The starting design was a helical minibinder of 75 residues, set against an acylphosphatase from Spirochaetota. It sat mainly on a helical patch of the target and reached a neighbouring strand.

Target sequence: MPGSDEPRETAFLALVRGRVQGVGFRYEARSFARALGIRGWIMNLSDGGVETFAEGPQPAILRYQAWLRQGPPGAKVESVDITERAPKGTHTTFTIE

Starting binder: DLTMKERLMAIPSSSFDELLKEMKKHVREDAEALKKGLREIKEAAKSGEISKNNAEFAITLGFVAVEDVAKEEAQ

Folding the sequences together gives this model.
Amino acid sequence: MPGSDEPRETAFLALVRGRVQGVGFRYEARSFARALGIRGWIMNLSDGGVETFAEGPQPAILRYQAWLRQGPPGAKVESVDITERAPKGTHTTFTIE
Amino acid sequence: DLTMKERLMAIPSSSFDELLKEMKKHVREDAEALKKGLREIKEAAKSGEISKNNAEFAITLGFVAVEDVAKEEAQ
């Protein structure tokens, strides 16, 4: 049967540093992720950074990783530290924590 | 006409979707010019001319663009 190659699922955890709290970062990330079918979460850290876990189709995940380095208008992202993870398969949507 | 490096160094002035569309155009037109521009951006990050984060943004966006064009050409 001819089939399209379904993109495999990938996942990552990222730590985002810079001026990234109080600029709408988590809100914009949720919108971006949900539009791409990405599941997971994003949260502010007590040290001023942002942490996010995401799982989804590899092309969507690559786009989200790229977006994180830019962030919304008003953000100044200085670094994004990405660690690969195995997809959990338990998230049904993308949430702000 | 702006070079690939010049367009990528102006990243804050364009939306993500607009930058991706522009990158895909360069992939289709001259993949070797894109590779050269990305190498120059990597060197500019080493010298401190641009931030490492902006260099990684450009490189990752380039990979997204290459994959998008490859999928579209396979249709």
């Amino acid at each position: 049967m001819p089939g399209s190659d379904e993109p495999r699922e990938t996942a990552f955890l990222a730590l985002v540093r810079g001026r990234v709290q109080g600029v709408g970062f988590r809100y914009e990330a949720r919108s971006f992720a949900r539009a791409l079918g990405i599941r997971g979460w994003i949260m502010n850290l007590s040290d001023g950074g942002v942490e996010t876990f995401a799982e989804g189709p590899q092309p969507a995940i690559l786009r989200y990783q790229a977006w994180l380095r830019q962030g919304p208008p008003g953000a100044k992202v200085e670094s994004v530290d990405i660690t690969e993870r195995a997809p959990k398969g338990t998230h049904t949507t993308f949430t702000i924590e | 006409d702006l070079t690939m490096k010049e367009r990528l160094m102006a990243i804050p002035s364009s939306s993500f979707d607009e930058l991706l569309k522009e990158m895909k155009k360069h992939v289709r037109e001259d993949a070797e010019a894109l590779k050269k521009g990305l190498r120059e951006i990597k060197e500019a990050a080493k010298s401190g001319e641009i931030s490492k984060n902006n260099a990684e943004f450009a490189i990752t966006l380039g990979f997204v663009a290459v994959e998008d064009v490859a999928k579209e050409e396979a249709q």

From helix 2, the binder's Phe16 nestled against the target's Phe32, Ala66 and Trp67. On helix 4, Asn53 hydrogen bonded to target Arg69 and the backbone of Val77, while Glu56 leaned on Arg69 and Phe57 covered target Ala66, Arg69 and Gln70. Further along, Thr60 and Val64 lay against target Leu62, and Asp68 formed a salt bridge with target Arg63. All structures and outcomes here were computed, and none was measured.

The first mutant changed the binder's Phe16 to Leu and Asn53 to Asp, and was predicted to bind far more loosely than its parent, the best design so far. It could not be placed reliably on the target. Leucine lacks the aromatic ring and aspartate lacks the amide's hydrogen bond donor, so either edit could have been responsible.

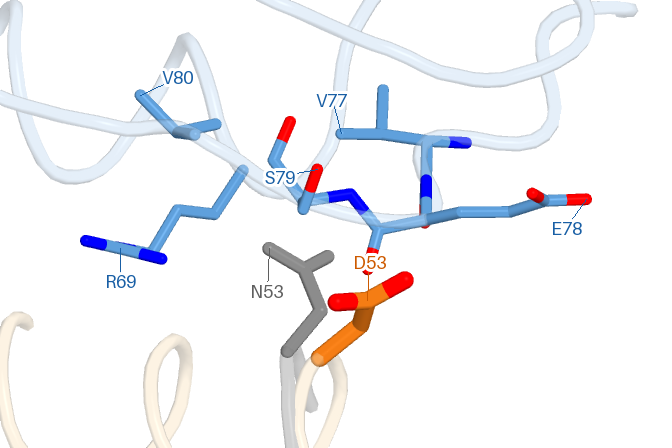
Asn53 to Asp, laid onto the parent's pose, with the old side chain gray, the new one orange, and target Arg69 and Val77 to Val80 blue. Here and below, any dashes link polar atoms that lie close in one sampled model; a bond that most other predictions lack is treated as absent in the text.

Between the parent and a mutant taking Phe16 to Val and Lys71 to Ser, the better predicted binder was the parent, by far. No dependable pose emerged. Lys71 had made no steady target contact, so suspicion fell on replacing the large ring with a short, branched side chain.

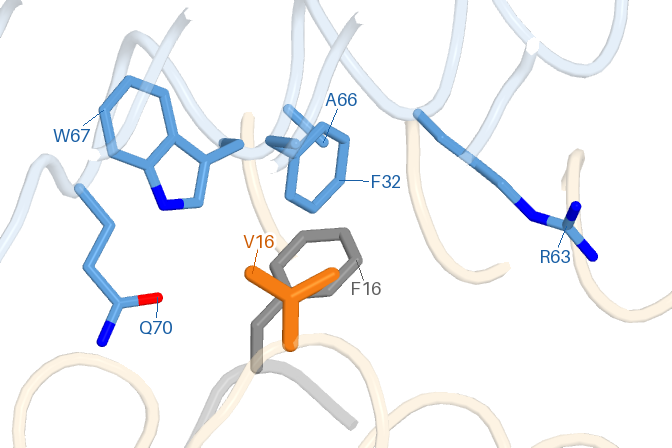
Phe16 to Val, near target Phe32, Ala66 and Trp67.

Changing Phe57 to Glu and Asp68 to Glu resulted in a large predicted loss of binding, with the pose left uncertain. The first edit put a charge where a ring had covered target Ala66, which was probably costly, though the longer acid at 68 may also have disturbed the salt bridge.

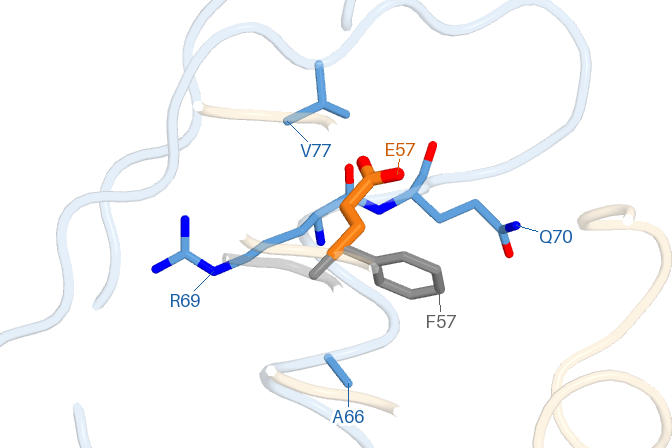
Phe57 to Glu, laid onto the parent's pose beside target Ala66, Arg69 and Gln70.

For Glu56 to Ser alone, predicted affinity was severely compromised. Glu56 had rested against target Arg69, and without it the binder had no convincing placement. Serine presumably lacked the reach and complementary charge to partner the arginine.

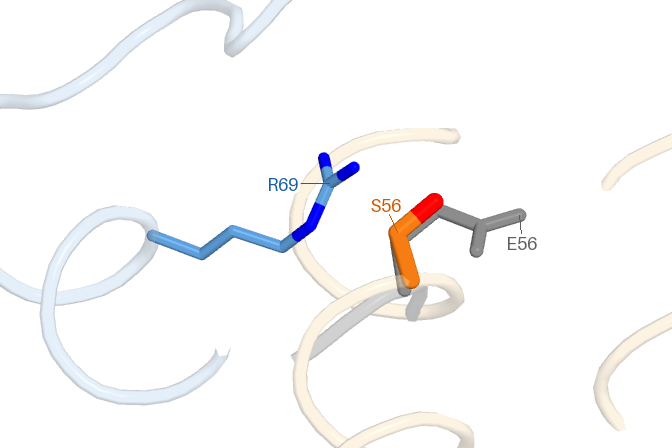
Glu56 to Ser, beside target Arg69.

Where Asn53 to Ile and Asp68 to Pro were made, computed affinity fell steeply, and the pose was again unresolved. Isoleucine cannot make asparagine's side-chain hydrogen bonds, while proline cannot form a salt bridge and tends to distort helices. Both were plausible causes.

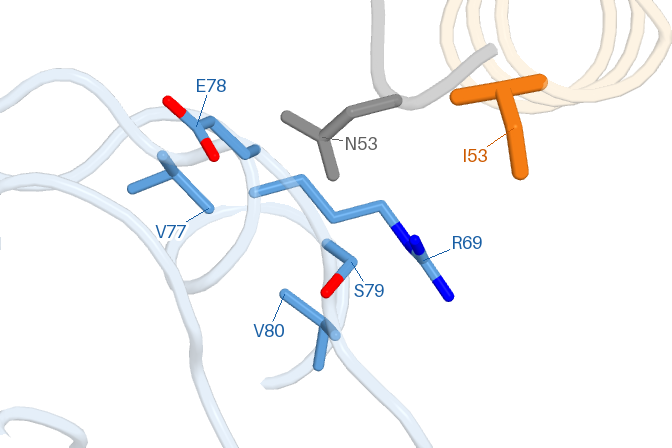
Asn53 to Ile, laid onto the parent's pose beside target Arg69, Val77, Glu78 and Ser79.

According to the structural model, Ser14 to Met with Phe63 to Lys greatly increased binding. Loop residue 14 went from grazing target Gln70 to hydrogen bonding with it through the binder's backbone, while binder residue 63 only brushed target Leu62 before and after. The loop may have settled better, or lysine may have suited a peripheral site. This mutant became the parent.

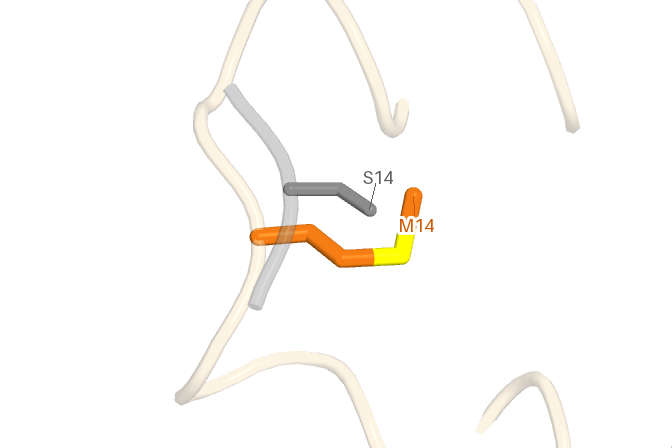
Ser14 to Met, with no target residue close enough to draw.

Once Leu19 to Ser was added, the binder was predicted to hold the target far more tightly, and this edit too was carried forward. Both side chains, on helix 2, scarcely reached target Gln70, so the contacts did not explain the gain.

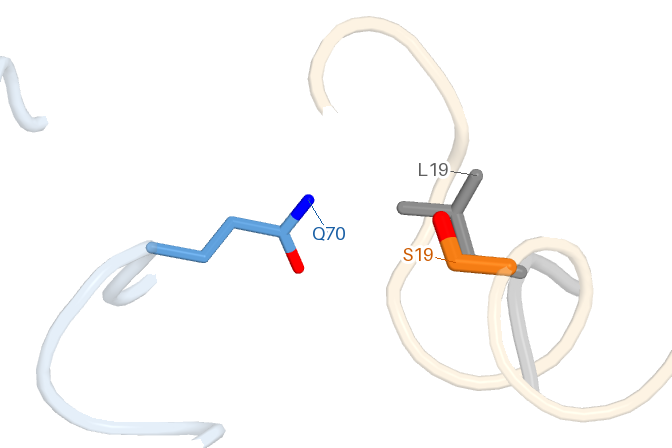
Leu19 to Ser, near target Gln70.

Of the new parent and its Pro12 to Lys mutant, the parent was expected to bind better. This helix 1 position had only skimmed target Gln70, and it now hydrogen bonded to Gln70 and the backbone of Arg69. Losing proline's rigidity may have cost more than those bonds returned.

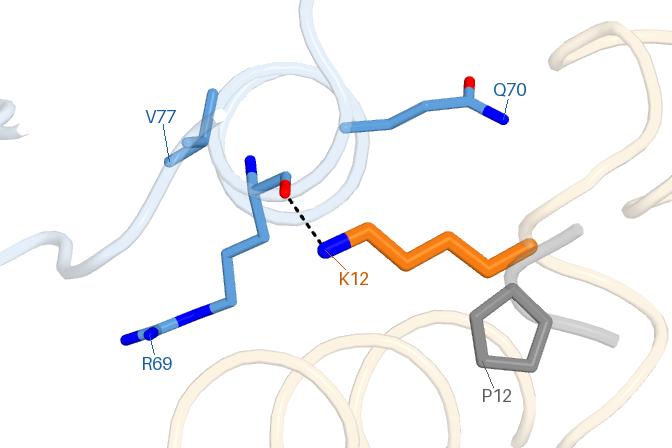
Pro12 to Lys, near target Arg69, Gln70 and Val77.

Taking on Phe16 to Met and Leu20 to Asp brought a large loss of modelled binding. Met16 kept the parent's backbone hydrogen bond to target Gln70 but lost the ring's packing against Phe32, Ala66 and Trp67. Asp20 gained a salt bridge to target Arg63, and Leu61 closed on target Ala66, yet Asn53 lost some strand packing and Glu67 its hydrogen bond to target Gln58. The new contacts apparently could not compensate.

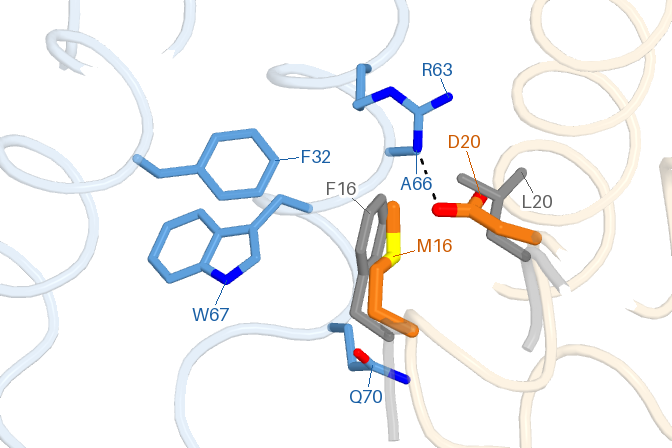
Phe16 to Met and Leu20 to Asp, with target Phe32, Arg63, Ala66 and Trp67.

For Met14 back to Ser with Leu61 to Met, predicted affinity was reduced. Ser14 retained the backbone bond to target Gln70, and Met61 packed against target Ala66, which leucine had hardly reached. The contacts left the decline unexplained, but showed that the loop's bond did not require methionine.

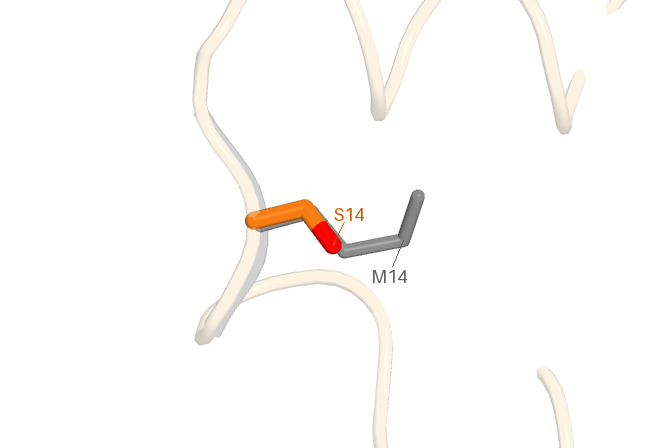
Met14 to Ser, with no target residue near enough to show.

With Ser19 to Gln and Glu56 to Gly, computed affinity dropped sharply. Gln19 gained a hydrogen bond to target Gln70, but the binder's Met14 and Phe16 lost their backbone bonds to it, suggesting competition. Gly56 gave up most of the contact with target Arg69, consistent with a need for a longer side chain there.

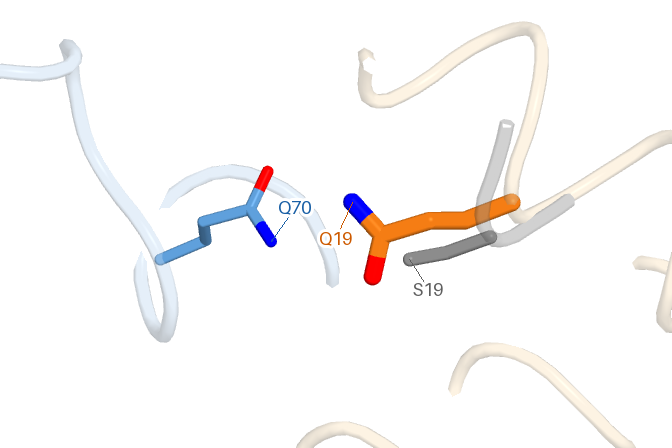
Ser19 to Gln, beside target Gln70.

In the model, Phe16 to Ser with Lys63 to Gly greatly decreased binding, leaving no trustworthy pose. Small, polar serine was unlikely to replace the ring's packing, and glycine, at a position only marginally in contact, may have loosened helix 4.

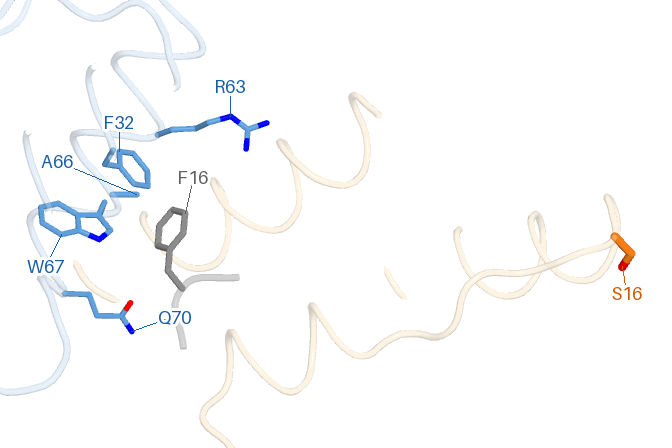
Phe16 to Ser, laid onto the parent's pose near target Phe32, Ala66 and Trp67.

Once Phe16 to Tyr and Leu20 to Gln were introduced, predicted binding was looser. Tyrosine preserved the ring's contacts and residue 20 still only grazed target Arg63, but Glu67 lost its bond to target Gln58. The added hydroxyl may have suited the nonpolar patch poorly, although its effect was not isolated.

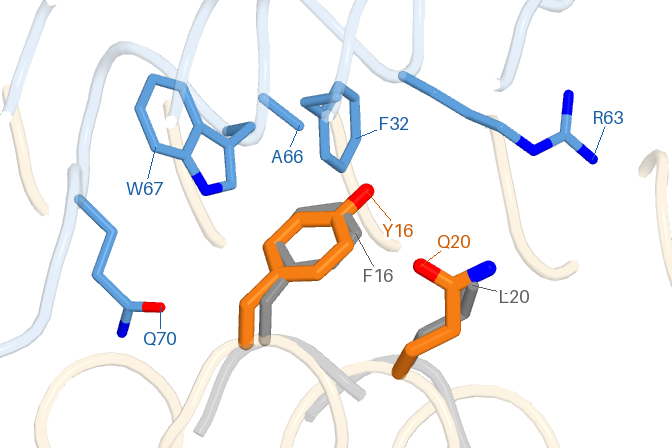
Phe16 to Tyr and Leu20 to Gln, with target Phe32, Arg63, Ala66 and Trp67.

Between the parent and a mutant pairing Phe16 to Tyr with Leu61 to Ala, the prediction strongly favored the parent. The mutant had no reliable pose. Since tyrosine had kept its place in the previous mutant, Leu61 may have supported the binder's structure despite its slight contact with target Ala66.

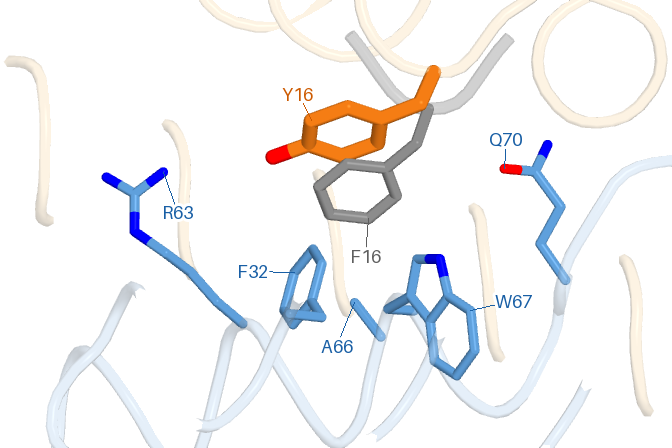
Phe16 to Tyr, laid onto the parent's pose near target Phe32, Ala66 and Trp67.

Taking on Ala58 to Leu and Glu67 to Ile improved predicted binding, and this mutant became the parent. On helix 4, residue 67 traded its hydrogen bond to target Gln58 for packing against Pro59, whose ring suits a nonpolar partner. Residue 58 had no steady target contact either way, but leucine could have helped within the binder.

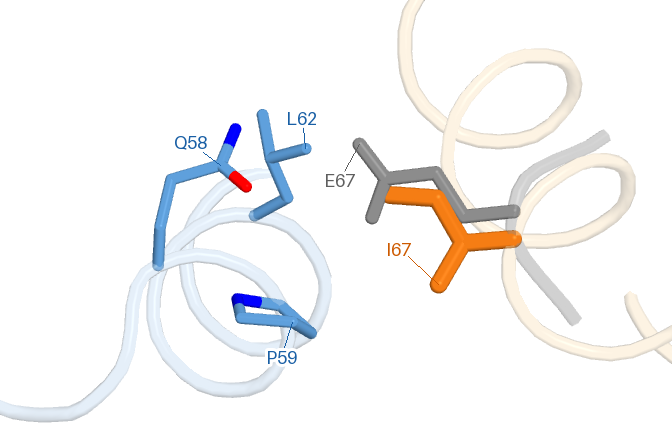
Glu67 to Ile, beside target Gln58, Pro59 and Leu62.

For Thr60 to Ile, predicted affinity was essentially unaltered, and the parent was kept. Packing shifted from target Leu62 and Ala66 to Gln65 and Ala66, apparently an even trade between similarly branched side chains.

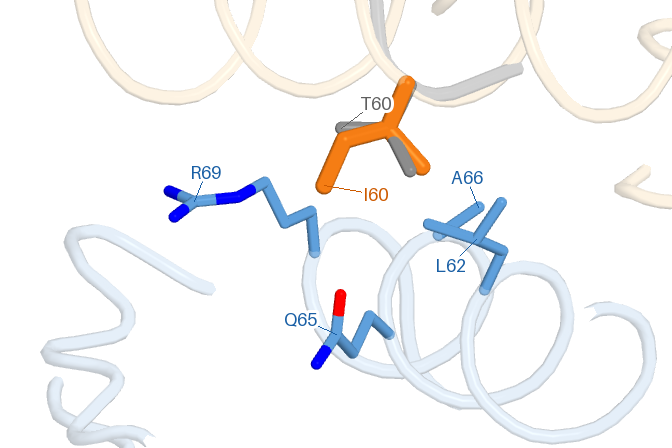
Thr60 to Ile, with target Leu62, Gln65, Ala66 and Arg69.

The best design overall carried Ser14 to Met, Leu19 to Ser, Ala58 to Leu, Phe63 to Lys and Glu67 to Ile, and was predicted to bind far better than the start, with a confidently modelled interface.

Final binder: DLTMKERLMAIPSMSFDESLKEMKKHVREDAEALKKGLREIKEAAKSGEISKNNAEFLITLGKVAVIDVAKEEAQ

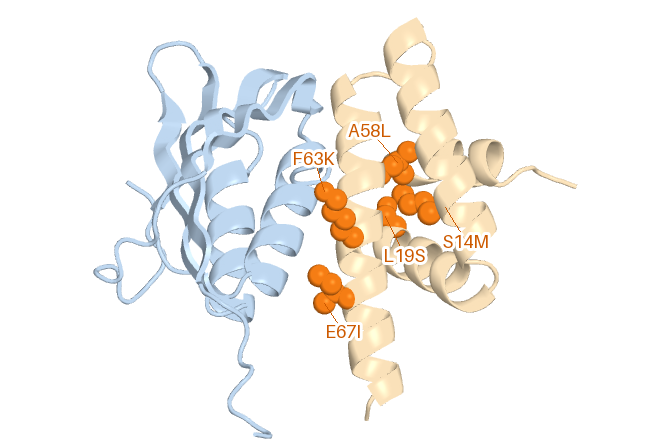
The final complex, with the target pale blue, the binder pale orange and side chains differing from the start as orange spheres.

For this target, the predictions favored phenylalanine at binder position 16, against target Phe32, Ala66 and Trp67, with the backbone at 12, 14 and 16 bonding to target Gln70. Along helix 4, they favored an amide at 53, glutamate at 56 and an aromatic ring at 57, all gathered around target Arg69. Beyond those, the best interface used threonine at 60, where isoleucine served about as well, branched nonpolar side chains at 64 and 67, and an acid at 68 facing target Arg63. Single edits supported serine over leucine at 19 and argued against lysine at 12 or serine at 56. Paired edits, where blame was less certain, argued against replacing Phe16 or Asn53, putting a charge at 57, shrinking Leu61, or introducing glycine or proline into helix 4. An extra hydrogen bond or salt bridge was no guarantee of better predicted binding.